A single aspartate, the only acidic residue of the site, sits on a helix among arginines, a glutamine and a pair of hydrophobic side chains. It belongs to the target, a bacterial sugar phosphate isomerase/epimerase, and the starting design is a minibinder of 73 residues.

Target sequence: MEILCSYCSAAKRLDEGPLPAIERYRSERLRALWRRGAASGTPLHILSGQFGLLTTASPIPWYDHLLDAREVDAMAARVAQDLRVLGVTAVRYHTASPEEAPDTAPYLAVMRAACAEAGVELTVVELEGDPE

Starting binder: HPFDYSLEEQAEFFREELEKRGFAEEEQAEFLMNFIQAMRYPEESKEFFFPSKEMRELYEELERKFEERYGPQ

Predicted structure:
């Protein structure tokens, strides 16, 4: 299975109880990628700094956590497990440049390490526009 | 309560069962991620991860089938 992927968003709906990940995150970036993936038959997955590799439908609570560099190794192992369970063979990871958006750097490091561990082909695609 | 089987082994069994039942790849991925999250966060209710009654009934059936085949005899 080939997937599109991008990092989560700090801007979140505050609704109590679970929401699908795509609804939880207030991100036009994620919704645009979701529409693009739907048009090409390539499902979007969302890298959460707390929950690992989510589908757009994954139910998640509100949370406030920015992945930092100290967490990369542990999260990479979790995401490698997710990739193996899902039978993912290729990931197209869309990200803002870490040079312009430094908070994206730990997420990119997770994706690189997880794909290497799981034997998954990774293509990194630089986003244009709002990194949120 | 640890199982003798890994999370990945149980997930592979579920994937095979979902495929036999005609679920699309994306539907399988949604189910499997909900299962993994449920195992990682056992303090949350099963209704949190499987909000649809149909999906909860499917999960319970697959769990029973897994236990029957691979659980303690």
């Amino acid at each position: 299975m080939e997937i599109l992927c991008s990092y989560c968003s700090a801007a979140k709906r505050l609704d109590e109880g679970p929401l699908p990940a795509i609804e939880r995150y207030r991100s036009e970036r994620l919704r645009a990628l979701w529409r693009r993936g739907a048009a090409s038959g390539t499902p979007l997955h969302i890298l959460s700094g707390q929950f690992g590799l989510l589908t757009t439908a994954s139910p998640i609570p509100w949370y406030d956590h920015l992945l930092d560099a100290r967490e990369v190794d542990a999260m990479a192992a979790r995401v490698a497990q997710d990739l193996r369970v899902l039978g993912v063979t290729a990931v197209r990871y869309h990200t803002a440049s870490p040079e312009e958006a430094p908070d994206t750097a730990p997420y990119l490091a997770v994706m690189r390490a997880a794909c290497a561990e799981a034997g998954v082909e990774l293509t990194v695609v630089e986003l244009e526009g709002d990194p949120e | 309560h640890p199982f003798d089987y890994s999370l990945e082994e149980q997930a592979e069994f579920f994937r095979e069962e979902l495929e036999k039942r005609g679920f699309a790849e994306e539907e399988q991925a949604e189910f499997l991620m909900n299962f993994i999250q449920a195992m990682r966060y056992p303090e949350e209710s099963k209704e949190f991860f499987f909000p649809s009654k149909e999906m909860r009934e499917l999960y319970e059936e697959l769990e029973r089938k897994f236990e029957e085949r691979y659980g303690p005899q």

All structures and outcomes here are computed predictions, and none comes from an experiment.

The aspartate is target Asp82. The binder's first two helices lie against the target helix that carries it, while binder helix 2 and the following loop also reach the target surface around Phe51 and Pro18. Each mutant is made from the incumbent, the best design so far, and compared with it.

## Mutant 1

What happens when binder helix 2 takes L32A and R40Y?

Result: The mutant underperforms the starting design by a wide margin in silico. Tyr40 still lies against target Arg78 and hydrogen bonds to Gln81, but it cannot reproduce the arginine's salt bridge to Asp82. Ala32 hardly reaches target Val85, which the leucine covered. Either loss could matter.

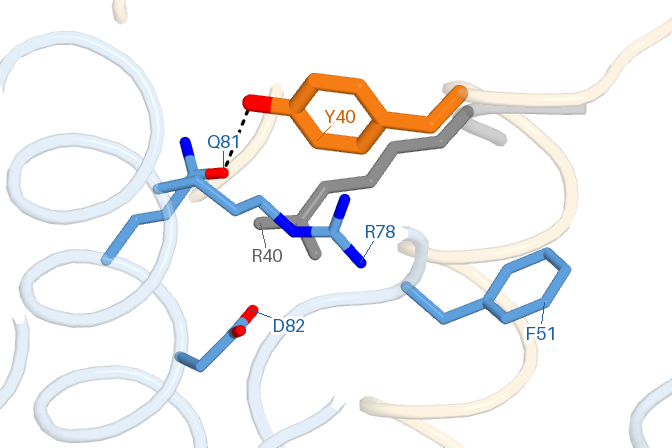
R40Y beside target Arg78, Gln81 and Asp82, with the old side chain in gray, the new one in orange and target residues in blue. Only one of the repeated predictions is pictured each time, with dashes for its possible hydrogen bonds; the description keeps to bonds found in a majority of the models.

## Mutant 2

How does E8V in helix 1 fare with A29E and E30Q in helix 2?

Result: In silico, it underperforms badly. Val8 rests on target Val85 but gives up the glutamate's salt bridge to Arg84. Binder Glu29 and Gln30 gain hydrogen bonds to target His45 and Thr55, respectively, which apparently do not make up for what is lost.

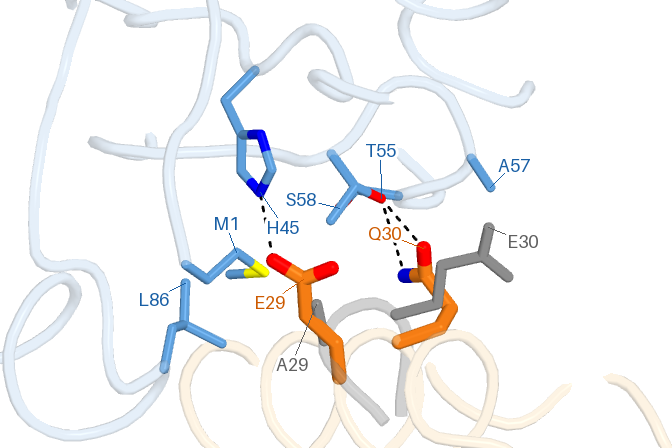
A29E and E30Q near target Met1, His45, Thr55 and Ala57.

## Mutant 3

What do E25M, A29S and E30K, all in helix 2, do together?

Result: They leave a design that greatly underperforms in silico. Met25 keeps the contact with target Met1, Ser29 remains marginal, and Lys30 holds target Ala57 but loses Thr55. These modest shifts hardly explain so large a drop, though removing two acids and adding a base may make the helix's charge less suitable.

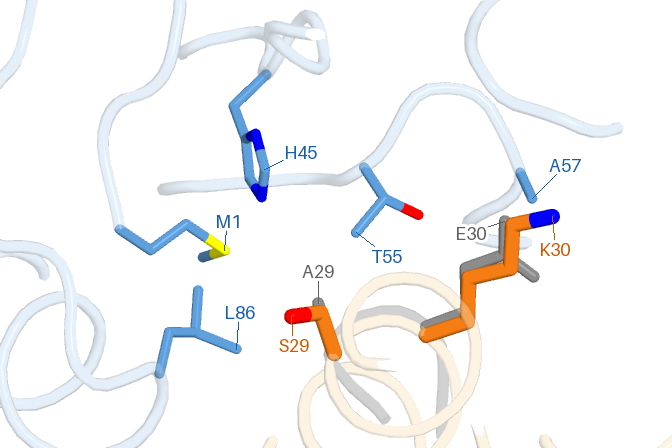
E30K and A29S near target Thr55, Ala57 and Leu86.

## Mutant 4

What follows from the helix 2 replacements E25L, E26A and R40W?

Result: This mutant underperforms severely in silico. In the incumbent, the two glutamates touch target Met1 and Pro43, and Arg40 pairs with target Asp82. The mutant cannot be placed reliably on the target, so its contacts are unknown. Losing the charge at position 40 is one plausible cause.

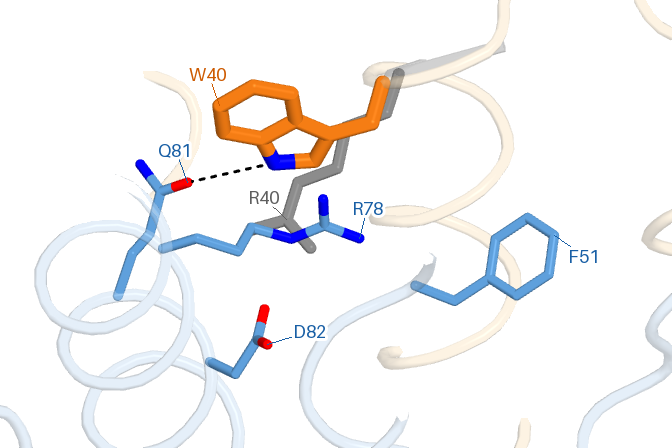
R40W with target Phe51, Arg78, Gln81 and Asp82.

## Mutant 5

How does the binder respond to Q37D in helix 2 and F49Y in the following loop?

Result: It underperforms in silico. Gln37 hydrogen bonds to the backbone of target Phe51, whereas the shorter Asp37 loses that bond and only grazes target Leu54 and Ser58. Either ring at binder position 49 merely brushes target Pro59, so Q37D is the likelier cause, although it is not tested alone.

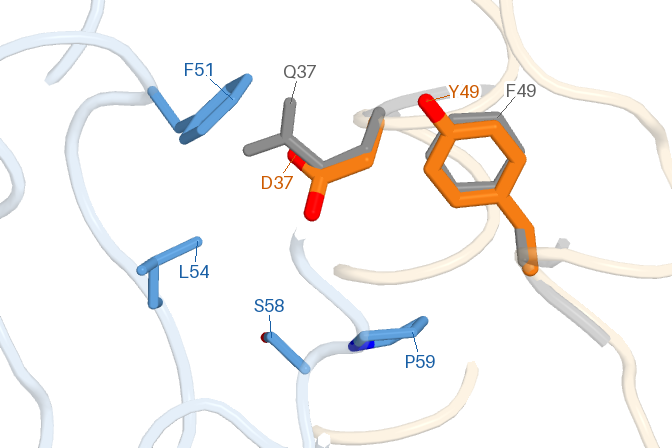
Q37D and F49Y near target Phe51, Leu54, Ser58 and Pro59.

## Mutant 6

What comes of the neighbouring replacements M33V and N34S in helix 2?

Result: The mutant outperforms the starting design in silico and becomes the incumbent, carrying both replacements forward. Met33 lies against target Thr55, Asp82 and Leu86; Val33 exchanges the aspartate for Leu54, and binder Leu32 now reaches target Leu86. A compact hydrophobic side chain may fit better between these target leucines. Ser34, like the asparagine, makes little contact, but its share of the gain cannot be separated.

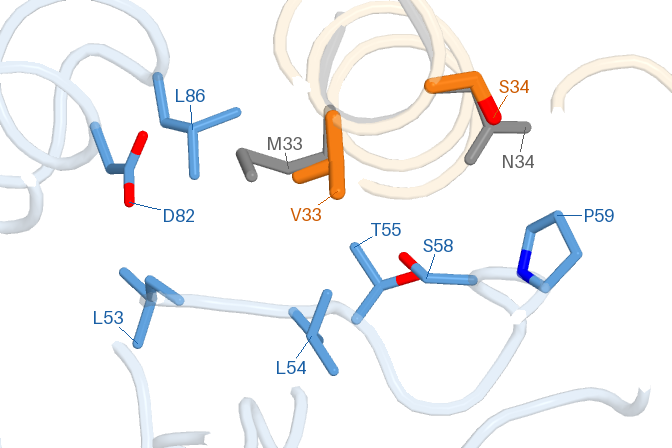
M33V and N34S near target Leu54, Thr55, Pro59, Asp82 and Leu86.

## Mutant 7

What if L7F and A11M in helix 1 accompany R40E in helix 2?

Result: The design underperforms heavily in silico. No dependable arrangement of the complex emerges. In the incumbent's position, Glu40 would face the like charge of target Asp82, and the bulkier helix 1 residues might crowd target Gln81 and Val85. Both explanations are inferences from the old contacts.

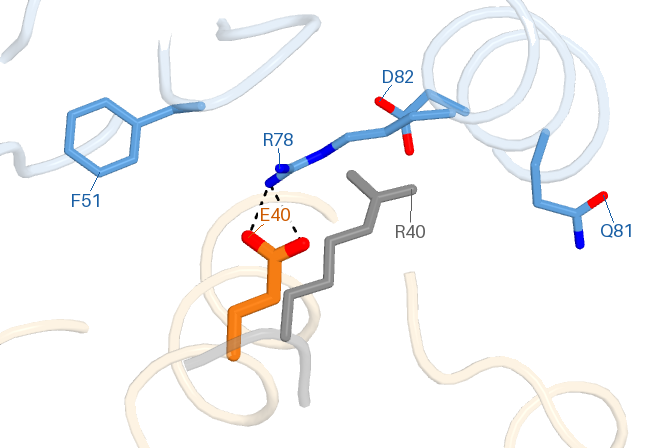
R40E with target Arg78, Gln81 and Asp82.

## Mutant 8

How do E8D in helix 1 and L32F in helix 2 affect the design?

Result: With this pair, it underperforms in silico. Asp8 preserves the salt bridge to target Arg84 but, being one carbon shorter, loses the glutamate's packing against Gln81 and Val85. Phe32 sits on target Val85 where the leucine touched Leu86. Keeping the charge pair may not be enough when the packing around it changes.

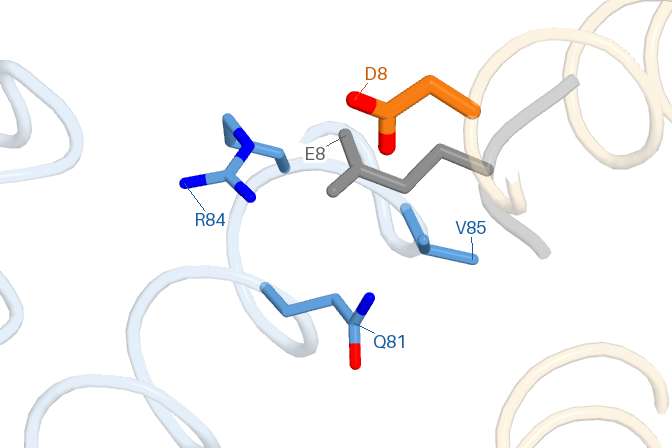
E8D beside target Gln81, Arg84 and Val85.

## Mutant 9

Where does E8L in helix 1, with A29E and L32A in helix 2, leave the binder?

Result: It underperforms the incumbent by far in silico. Leu8 lies against target Arg84 and Val85 without a salt bridge, and Ala32 almost loses touch with target Leu86. Glu29 picks up target Met1, seemingly too little to offset a lost charge pair and thinner hydrophobic cover.

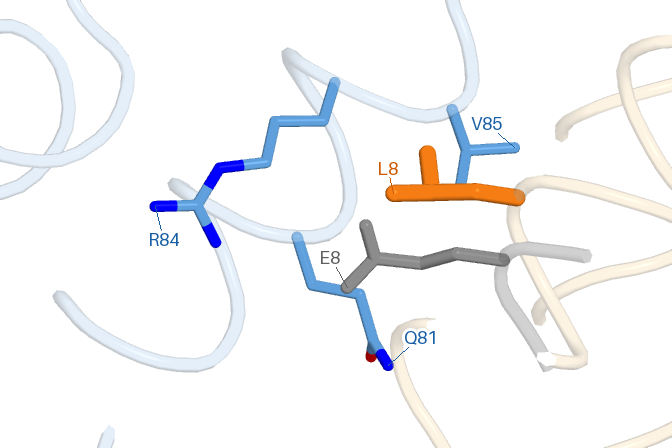
E8L beside target Gln81, Arg84 and Val85.

## Mutant 10

What is the effect of Q37L in helix 2 with F48Y in the loop?

Result: The mutant is about level with the incumbent in silico, and neither replacement is kept. Leu37 trades a backbone hydrogen bond to target Phe51 for hydrophobic contact with Phe51 and Leu54. Tyr48 retains target Pro18 and Pro61 but loses Ile60. The two replacements may each be neutral, or they may cancel.

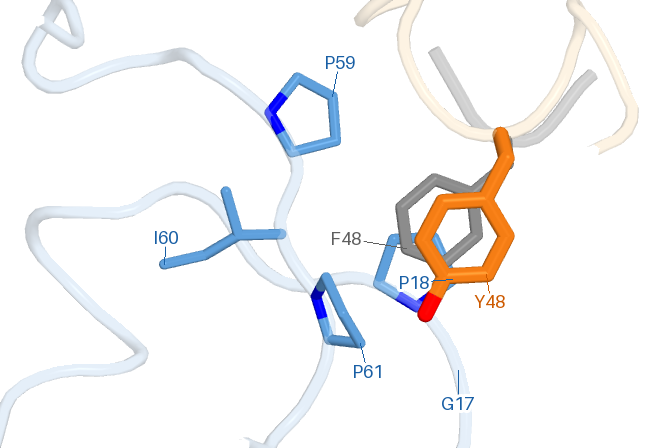
F48Y near target Pro18, Ile60 and Pro61.

## Mutant 11

How do I36V and Q37L in helix 2 combine with F48L in the loop?

Result: In silico, the mutant outperforms the incumbent and takes its place, so all three are kept. Val36 maintains the isoleucine's contact with target Val85, Leu37 rests on target Phe51 in place of the backbone hydrogen bond, and Leu48 holds target Pro18 and Pro61 while releasing Ile60. Binder helix 1 also gains packing against target Gln81 and Arg84. Since Q37L also appears in the neutral Mutant 10, the smaller side chains at 36 and 48 may help the binder settle, but neither is isolated.

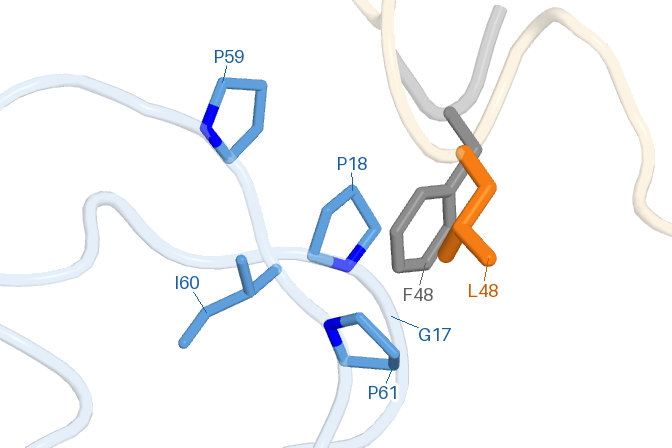
F48L near target Pro18, Ile60 and Pro61.

## Mutant 12

What happens with E25R, A29L and R40F along helix 2?

Result: The mutant underperforms sharply in silico. The binder adopts a different position, in which Phe40 lies on target Leu14 and neither Arg25 nor Leu29 makes lasting contact. Phenylalanine cannot supply the arginine's polar bonds to target Arg78, Gln81 and Asp82, which probably help to orient the binder.

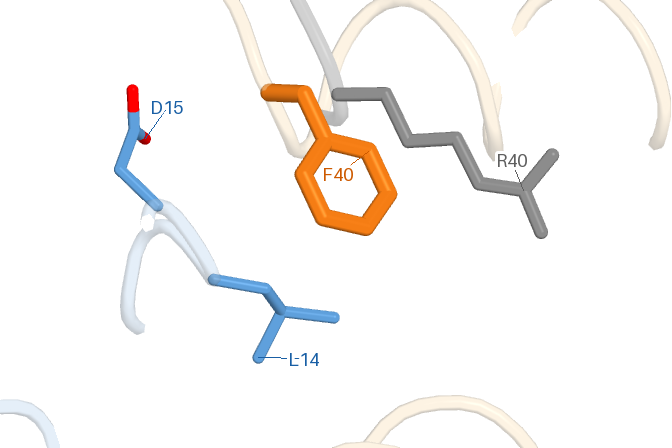
R40F near target Leu14 and Asp15, with the old binder superimposed on the new pose.

## Mutant 13

What does A29R in helix 2 bring when joined by M55G and R69A in helix 3?

Result: Performance in silico is essentially unchanged, and the incumbent stays. Arg29 reaches much farther than alanine, touching target Met1, Pro43 and Leu86 and hydrogen bonding to His45. Binder Glu25 loses target Met1, however, which may offset the gain. The two helix 3 positions have no regular contact with the target before or after.

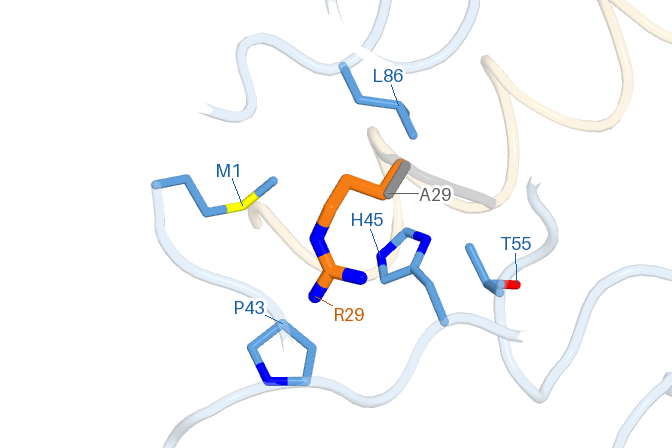
A29R among target Met1, Pro43, His45 and Leu86.

## Mutant 14

How does the design take R15M in helix 1 and V33W in helix 2?

Result: It underperforms by a large margin in silico. The binder shifts on the target, and Met15 loses the arginine's hydrogen bond to the backbone of target Val85. Trp33 lies on target Pro18, Pro20, Ala57 and Pro59, away from the valine's partners Leu54 and Leu86. The indole is plausibly too large for the original space.

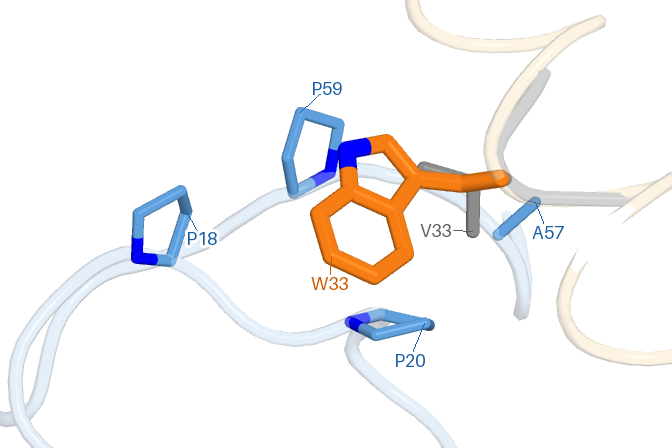
V33W near target Pro18, Pro20, Ala57 and Pro59, with the old binder overlaid on the new pose.

## Mutant 15

What follows from Q28I in helix 2 and E47P in the loop?

Result: In silico, this mutant greatly underperforms. Pro47 meets target Pro18 and Pro59, where the glutamate only skimmed Pro18, and position 28 stays off the interface. Elsewhere, binder Val36 loses target Val85 and binder Tyr41 loses a hydrogen bond to target Gln50. Proline may constrain the loop unhelpfully, but the contacts do not settle the cause.

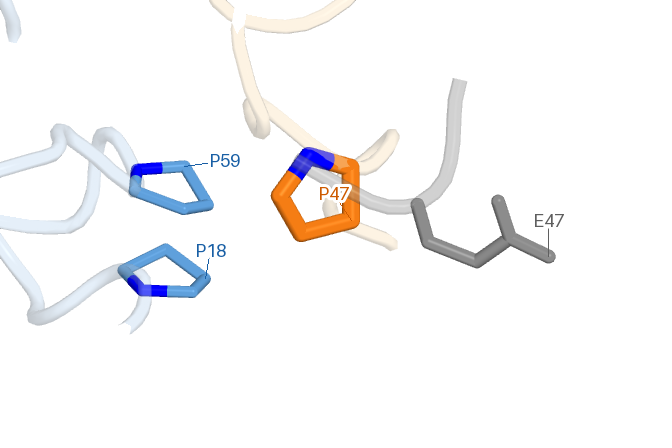
E47P beside target Pro18 and Pro59.

## Mutant 16

How does R40Y in helix 2 fare with F49I in the loop?

Result: The pair underperforms badly in silico. As in Mutant 1, Tyr40 keeps contact with target Arg78 and Gln81 but forfeits the salt bridge to Asp82. Ile49 also loses the phenylalanine's contact with target Phe51. Binder Leu32 is intact this time, which strengthens the suspicion that the missing charge matters.

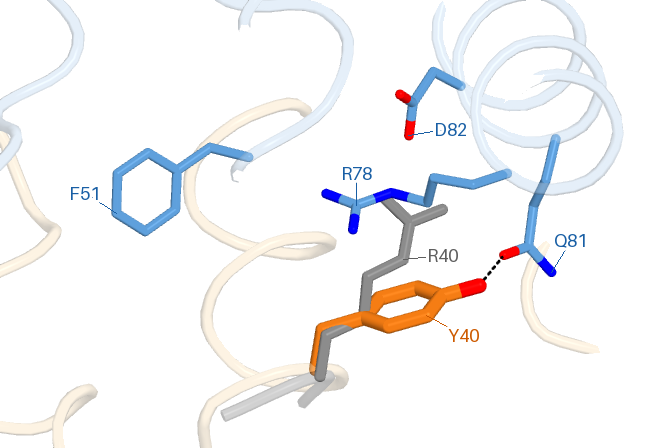
R40Y with target Phe51, Arg78, Gln81 and Asp82.

## Mutant 17

What do P2M, near the binder's amino terminus, and A29R in helix 2 do?

Result: The mutant roughly ties with the incumbent in silico and is not adopted. Position 2 has no lasting target contact either way. Arg29 again reaches target Met1, Pro43, His45 and Leu86 while binder Glu25 loses target Met1, so the added contacts appear to bring no net benefit.

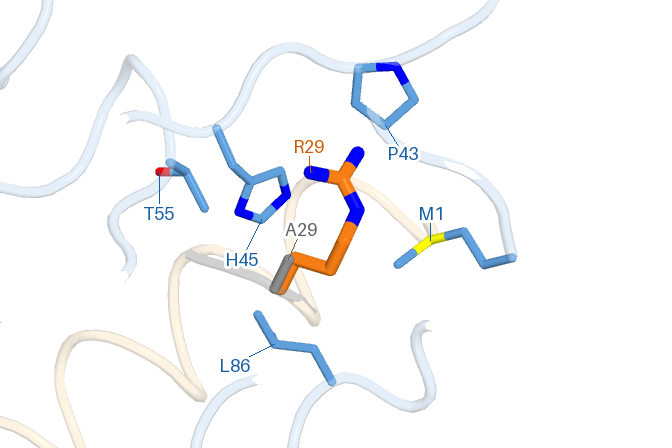
A29R near target Met1, Pro43, His45 and Leu86.

## The resulting design

The best design overall is Mutant 11, which carries M33V, N34S, I36V, Q37L and F48L. It outperforms the starting design in silico, and its interface is predicted with confidence.

Final sequence: HPFDYSLEEQAEFFREELEKRGFAEEEQAEFLVSFVLAMRYPEESKELFFPSKEMRELYEELERKFEERYGPQ

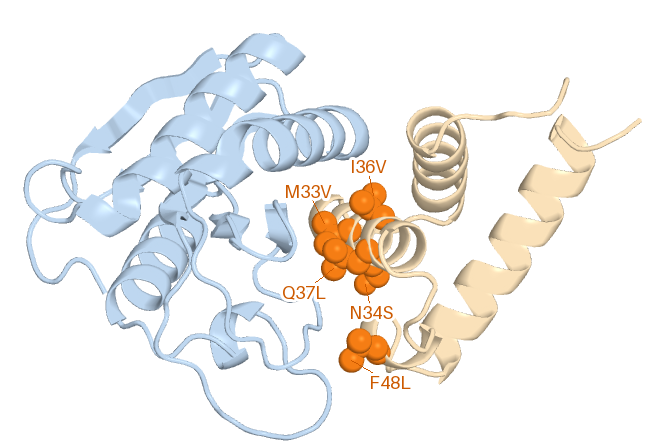
The whole final complex, with the target in pale blue, the binder in pale orange and side chains that differ from the start as orange spheres.

## What this target wants

The predictions favor arginine at binder position 40, where it pairs with target Asp82 and hydrogen bonds to Gln81 and the Arg78 backbone. Every mutant with an aromatic or acidic residue there falls far behind, although each carries other replacements too. They also favor glutamate at position 8, which both pairs with target Arg84 and packs along its helix.

Around these charges, the modelled interface prefers modest aliphatic side chains: Leu32 and Val36 on target Val85, Val33 against target Leu54 and Leu86, Leu37 on target Phe51, and Leu48 on target Pro18 and Pro61. Binder Arg15 and Tyr41 add hydrogen bonds to target Val85 and Gln50, respectively.

With the caution that replacements always come in groups, the predictions argue against alanine at 32, tryptophan at 33, aspartate at 37 and the pairing of Q28I with E47P. Arginine at 29 is tolerated, but its extra contacts bring no predicted gain.